Reading a nanobody interface on a DUF5783 family protein

The site on this DUF5783 family protein from Halobacteria is a mostly helical surface where aromatic rings lie among amides, hydroxyls and charged groups. A binder has to cover the greasy parts without stranding the polar ones. All structures and binding outcomes here are computational predictions, not experimental measurements.

Target: MATFDPEKFEDKYVHYFPELQRAYKNAFNRINEQYDSTLVHAIDQQVLNESEPFYEEGEFRIELPDDPYDRITGVVVEEEQFETVLEAHIEAIEAELERVFNI

Starting nanobody: EVQLVESGGGLVQAGGSLRLSCVASGIHGTMIFMAWYRQPPGNERDWVATILLRYSLYADSVKGRFTVSRDNAKNTLYLQMNSLEPEDTATYYCWDYFGDIWGQGTLVTVSS

Numbering runs sequentially along each chain, with no antibody scheme. Each step is compared with the reference, meaning the best design so far. Swaps always refer to the binder.

1. L52F, in CDR2, is expected to help. The leucine touches target Y13 and F17, and the phenylalanine keeps both while reaching L20, Q21 and Y24. A broad, flat ring probably fills this largely hydrophobic patch more completely. This design becomes the reference.

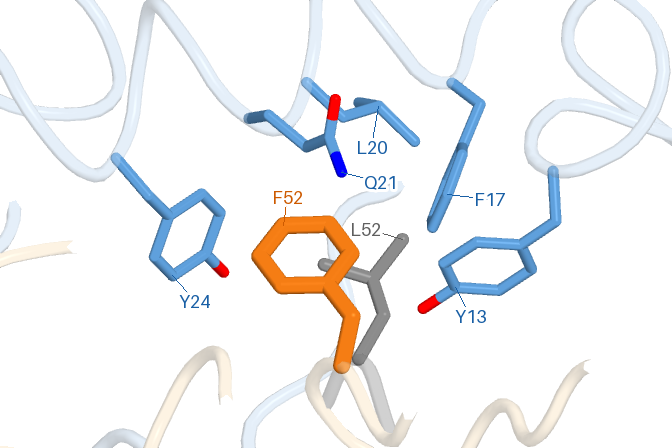
L52F beside target Y13, F17, L20, Q21 and Y24, with the old side chain gray, the new one orange and target residues blue. Here and below, any dashes link polar atoms that lie close in one sampled model; the text follows the consensus of the predictions, so the two can differ.

2. With Y97F, in CDR3, predicted binding is essentially unchanged. Either ring rests against target K25, so the hydroxyl seems to add little. The reference keeps its tyrosine.

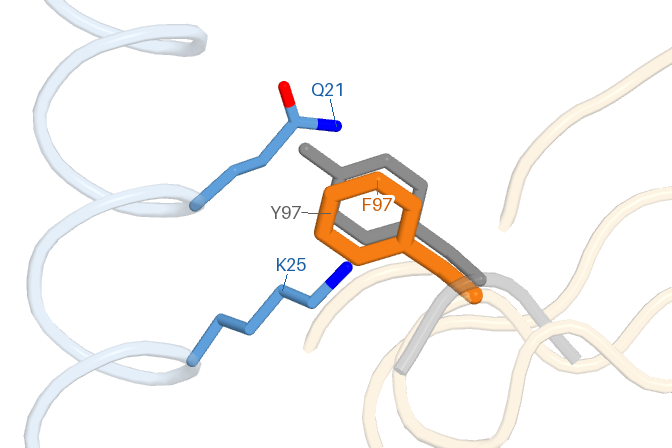
Y97F with target Q21 and K25.

3. I32V+F52L+L53I, across CDR1 and CDR2, is expected to give a much weaker binder. In the reference, I32 lies against target Y24, D44 and N49, and L53 against Y13, Y24 and N49. The variant has no reliable modelled pose, so its contacts cannot be read. Giving up the ring at 52 plausibly contributes, but the swaps cannot be separated, and none is kept.

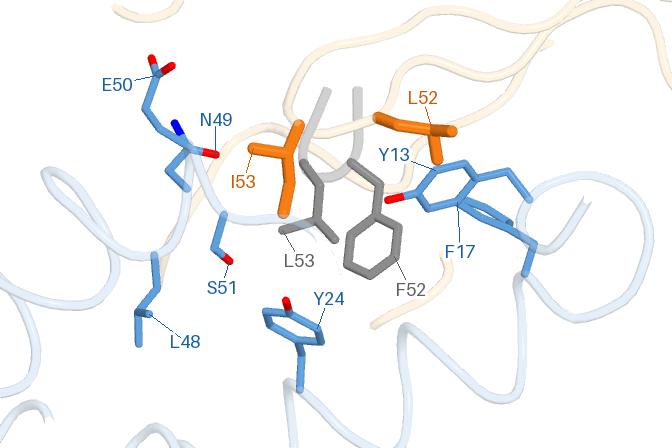
L53I and F52L with target Y13, F17, Y24, L48, N49, E50 and S51.

4. I32D+L57R+Y97F, touching every CDR, leaves predicted binding about level. Binder D32 retains contact with target N49 but leaves Y24 and brings its negative charge close to D44. Meanwhile, the new arginine reaches target F17, F97 adds Q21, and framework R70 forms a salt bridge with target E50. Gains may be offsetting charge repulsion, so this does not show that aspartate is harmless. The reference stands.

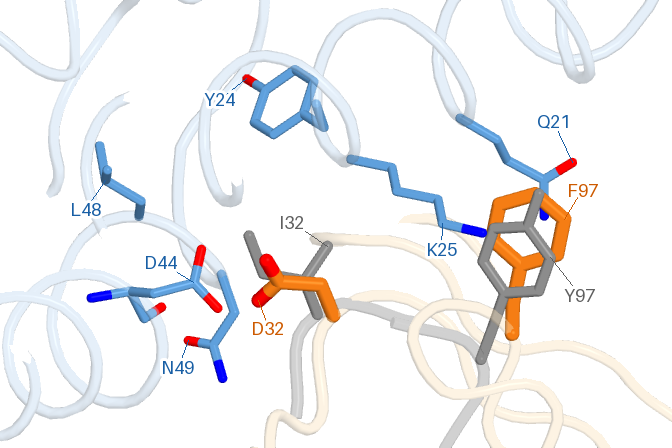
I32D and Y97F with target Q21, Y24, K25, D44, L48 and N49.

5. L57K, in CDR2, is expected to make no real difference. Neither side chain holds a lasting contact with the target, which fits a position at the edge of the interface. The swap is set aside.

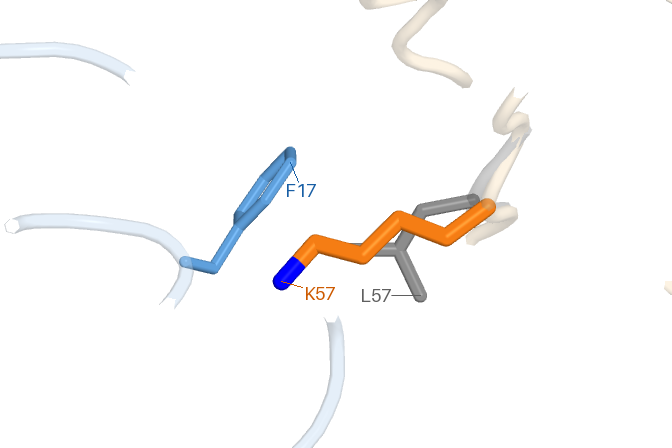
L57K with target F17.

6. Predicted binding is improved by G29V+L57K+Y97F. In CDR1, glycine's backbone hydrogen bond to target Q45 gives way to a valine that only grazes H41 and Q45. Nearby, binder H28 gains hydrogen bonds to target S37 and T38. K57 now meets target F17, and F97 adds a backbone hydrogen bond to K25. Since L57K and Y97F are each neutral alone, it is tempting to think valine reshapes the loop, but G29V is never tested alone. All three swaps enter the reference.

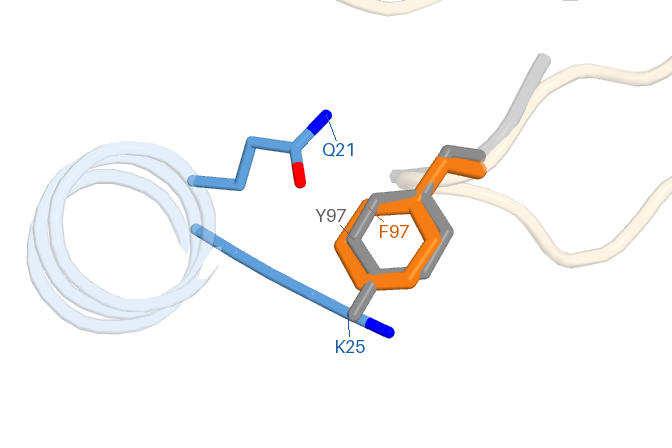
Y97F with target Q21 and K25.

7. Y55L, in CDR2, is expected to hurt badly. Leucine touches the same target residues as tyrosine, Y13 and F17, though it may match their rings less well. Over in CDR1, H28 loses its hold on target T38 and its packing against S37. The local contacts alone do not explain so large a drop. Y55 stays.

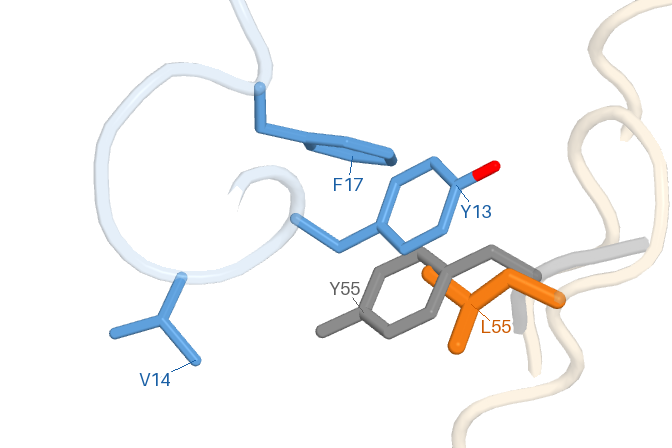
Y55L with target Y13, V14 and F17.

8. F33S, in CDR1, is expected to make a much stronger binder. Phenylalanine merely leans on target Q21, whereas serine hydrogen-bonds to it, and binder F97 now packs against Q21 too. The likely lesson is that this amide is better served by a polar partner than by a hydrophobic cover. The reference takes on S33.

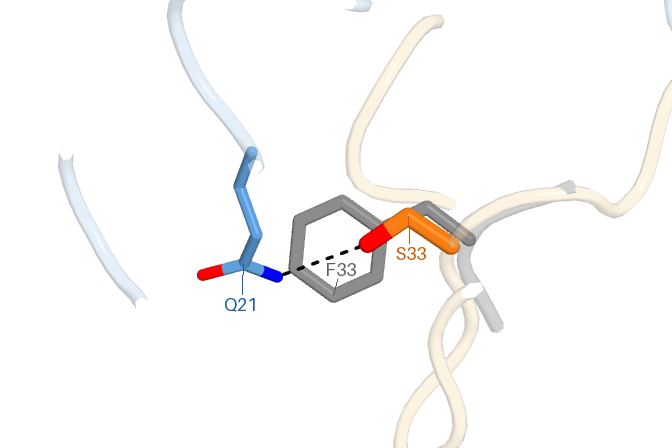
F33S with target Q21.

9. With F52M, predicted binding is sharply reduced. The ring spanning target Y13, F17, L20, Q21 and Y24 is gone, and the model cannot place the variant with confidence. Methionine is hydrophobic, but a flexible chain may be a poor substitute for a rigid face. F52 is retained.

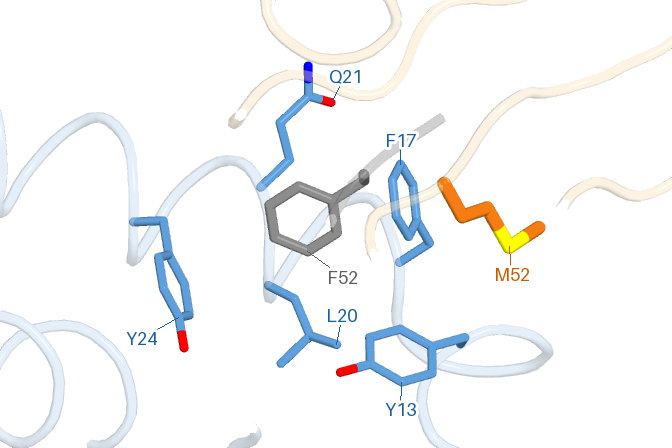
F52M with target Y13, F17, L20, Q21 and Y24.

10. F52Y is expected to hurt a great deal. Tyrosine hydrogen-bonds to the target backbone at L20 and Q21 but loses Y24. The binder also gives up the R54 salt bridge to target E50 and the M31 backbone bond to target Q45. Making room for the hydroxyl may shift the binder enough to cost more than the new bonds return. The reference is unchanged.

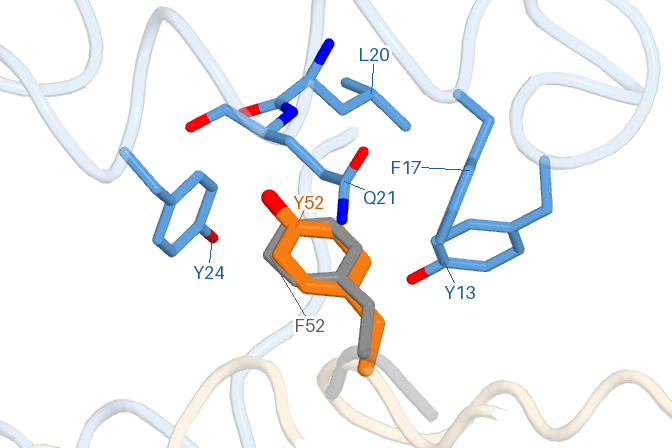
F52Y with target Y13, F17, L20, Q21 and Y24.

11. H28Y+L53Y+F97N, one swap per CDR, yields a weaker predicted binder. Binder Y28 lacks histidine's hydrogen bonds to target S37 and T38. Y53 packs more widely and bonds to target D44, while binder T30 loses its own bond to that residue. N97 keeps the backbone bond to target K25 but not the ring's packing on Q21 and K25. Any of these could matter, and the set is dropped.

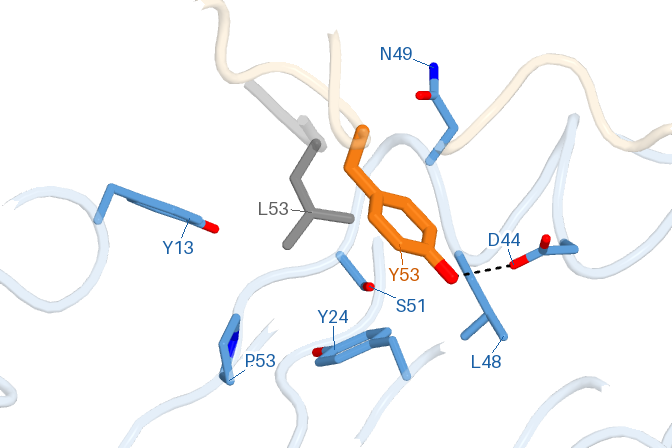
L53Y with target Y13, Y24, D44, L48, N49, S51 and P53.

12. Predicted binding is greatly reduced by H28F+S33F+F97Y, in CDR1 and CDR3. The new ring at binder position 28 covers target S37, T38 and H41, but its side chain cannot hydrogen-bond. F33 gives up the bond to target Q21, and Y97 retains only packing on K25. Undoing step 8 probably explains part of the loss, though the shares are unknown. Nothing carries forward.

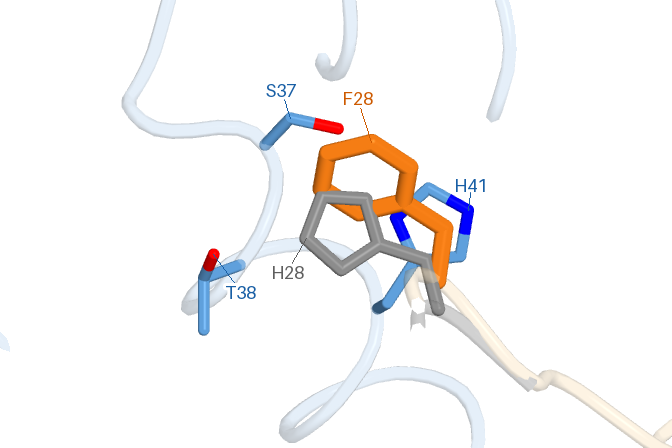
H28F with target S37, T38 and H41.

13. T30Y, in CDR1, is expected to produce a far weaker binder. Threonine fits against target F28, H41 and D44 and hydrogen-bonds to D44. Tyrosine keeps only target F28, and binder H28 loses its bond to T38. The ring seems too bulky for a spot suited to a short hydroxyl side chain, so T30 remains.

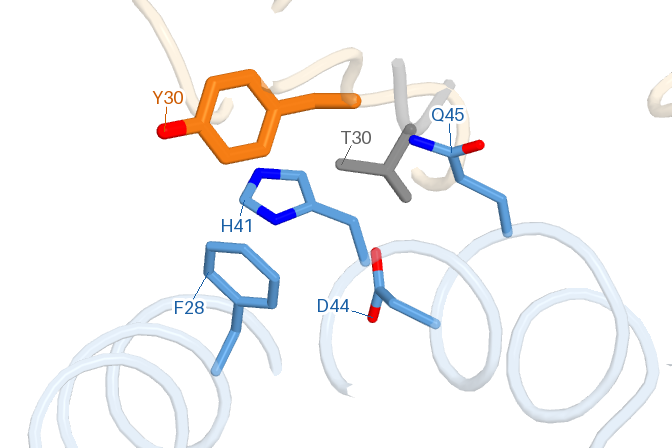
T30Y with target F28, H41, D44 and Q45.

14. For F98W, in CDR3, predicted binding is about the same. Both rings pack against target Y24, K25 and F28, and tryptophan adds a hydrogen bond to D44. There is evidently room for a larger aromatic, but the extra bond brings no clear gain. The reference keeps F98.

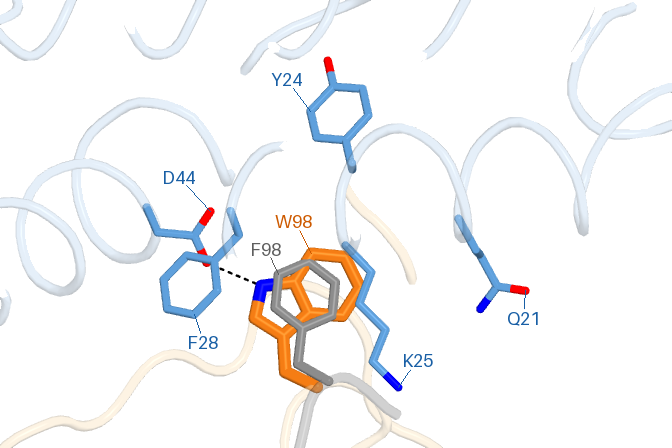
F98W with target Q21, Y24, K25, F28 and D44.

15. H28L is expected to hurt. Histidine bonds to target S37 and T38 and packs on H41, while leucine only brushes H41. Binder T30 also loses its bond to target D44. This isolated swap suggests that histidine's polar ring helps seat CDR1, consistent with steps 11 and 12. H28 is kept.

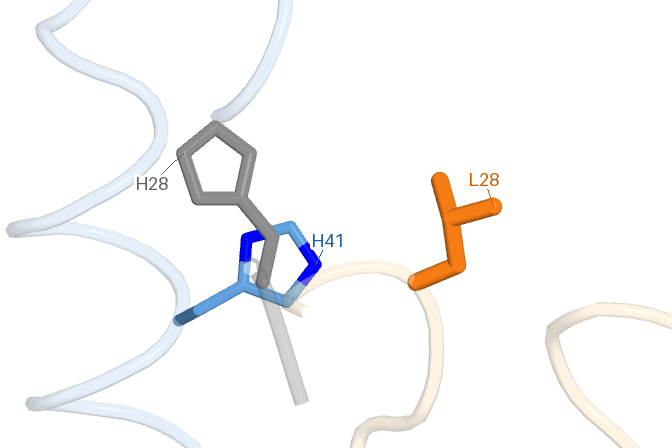
H28L with target H41, the old binder laid onto the new pose.

16. S33Q leaves predicted binding roughly where it was. Glutamine preserves the hydrogen bond to target Q21 and adds packing there, although binder H28 loses its bonds to S37 and T38. Polar character appears to matter more than small size at position 33. Serine stays in the reference.

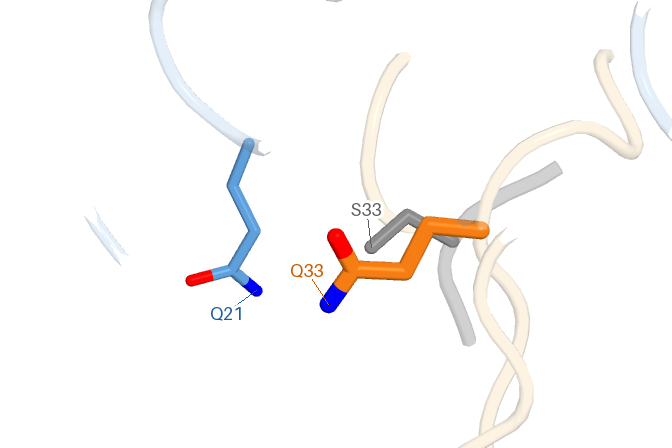
S33Q with target Q21.

17. With F52W, predicted binding is heavily reduced. Tryptophan still meets target F17, L20, Q21 and Y24 but loses Y13. As with tyrosine, the binder's R54 salt bridge to target E50 and M31 backbone bond to target Q45 disappear, suggesting that an oversized ring disturbs the wider fit. F52 stays.

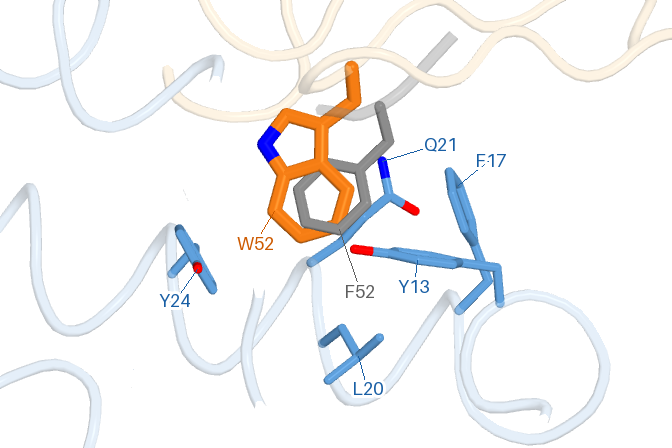
F52W with target Y13, F17, L20, Q21 and Y24.

The best design is the reference from step 8, carrying G29V+F33S+L52F+L57K+Y97F. Its interface is modelled with confidence, and it is expected to be a much stronger binder than the starting nanobody.

Final nanobody: EVQLVESGGGLVQAGGSLRLSCVASGIHVTMISMAWYRQPPGNERDWVATIFLRYSKYADSVKGRFTVSRDNAKNTLYLQMNSLEPEDTATYYCWDFFGDIWGQGTLVTVSS

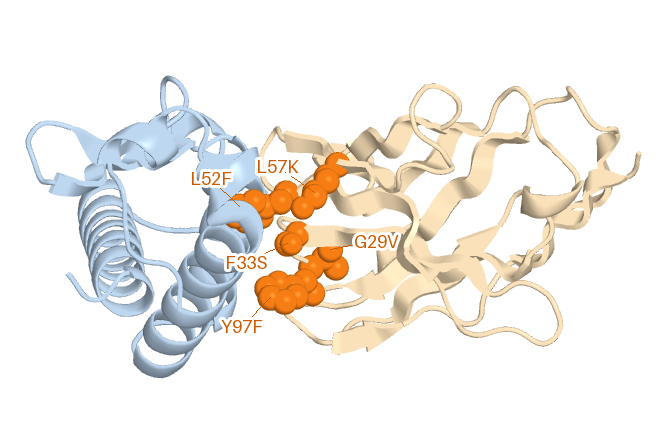
The whole final complex, with the target pale blue, the binder pale orange and side chains that differ from the start as orange spheres.

The predictions favor closely fitted aromatics on this target's hydrophobic patches. Binder position 52 wants phenylalanine against target Y13, F17, L20, Q21 and Y24, with leucine, methionine, tyrosine and tryptophan all faring worse. Tyrosine at 55 is preferred to leucine beside target Y13 and F17. The CDR3 rings along target K25 are more forgiving, accepting phenylalanine or tyrosine at 97 and phenylalanine or tryptophan at 98.

In CDR1, the predictions favor polar partners for polar groups: histidine at 28 for target S37 and T38, threonine at 30 for D44, and serine or glutamine at 33 for Q21. Binder I32 and L53 against target Y24 and N49, and R54 paired with target E50, are part of the modelled interface, though none is tested alone. The changes to avoid are extra bulk at 30 or 52, hydrophobic replacements at 28 or 33, and trading the ring at 52 or 55 for an aliphatic chain.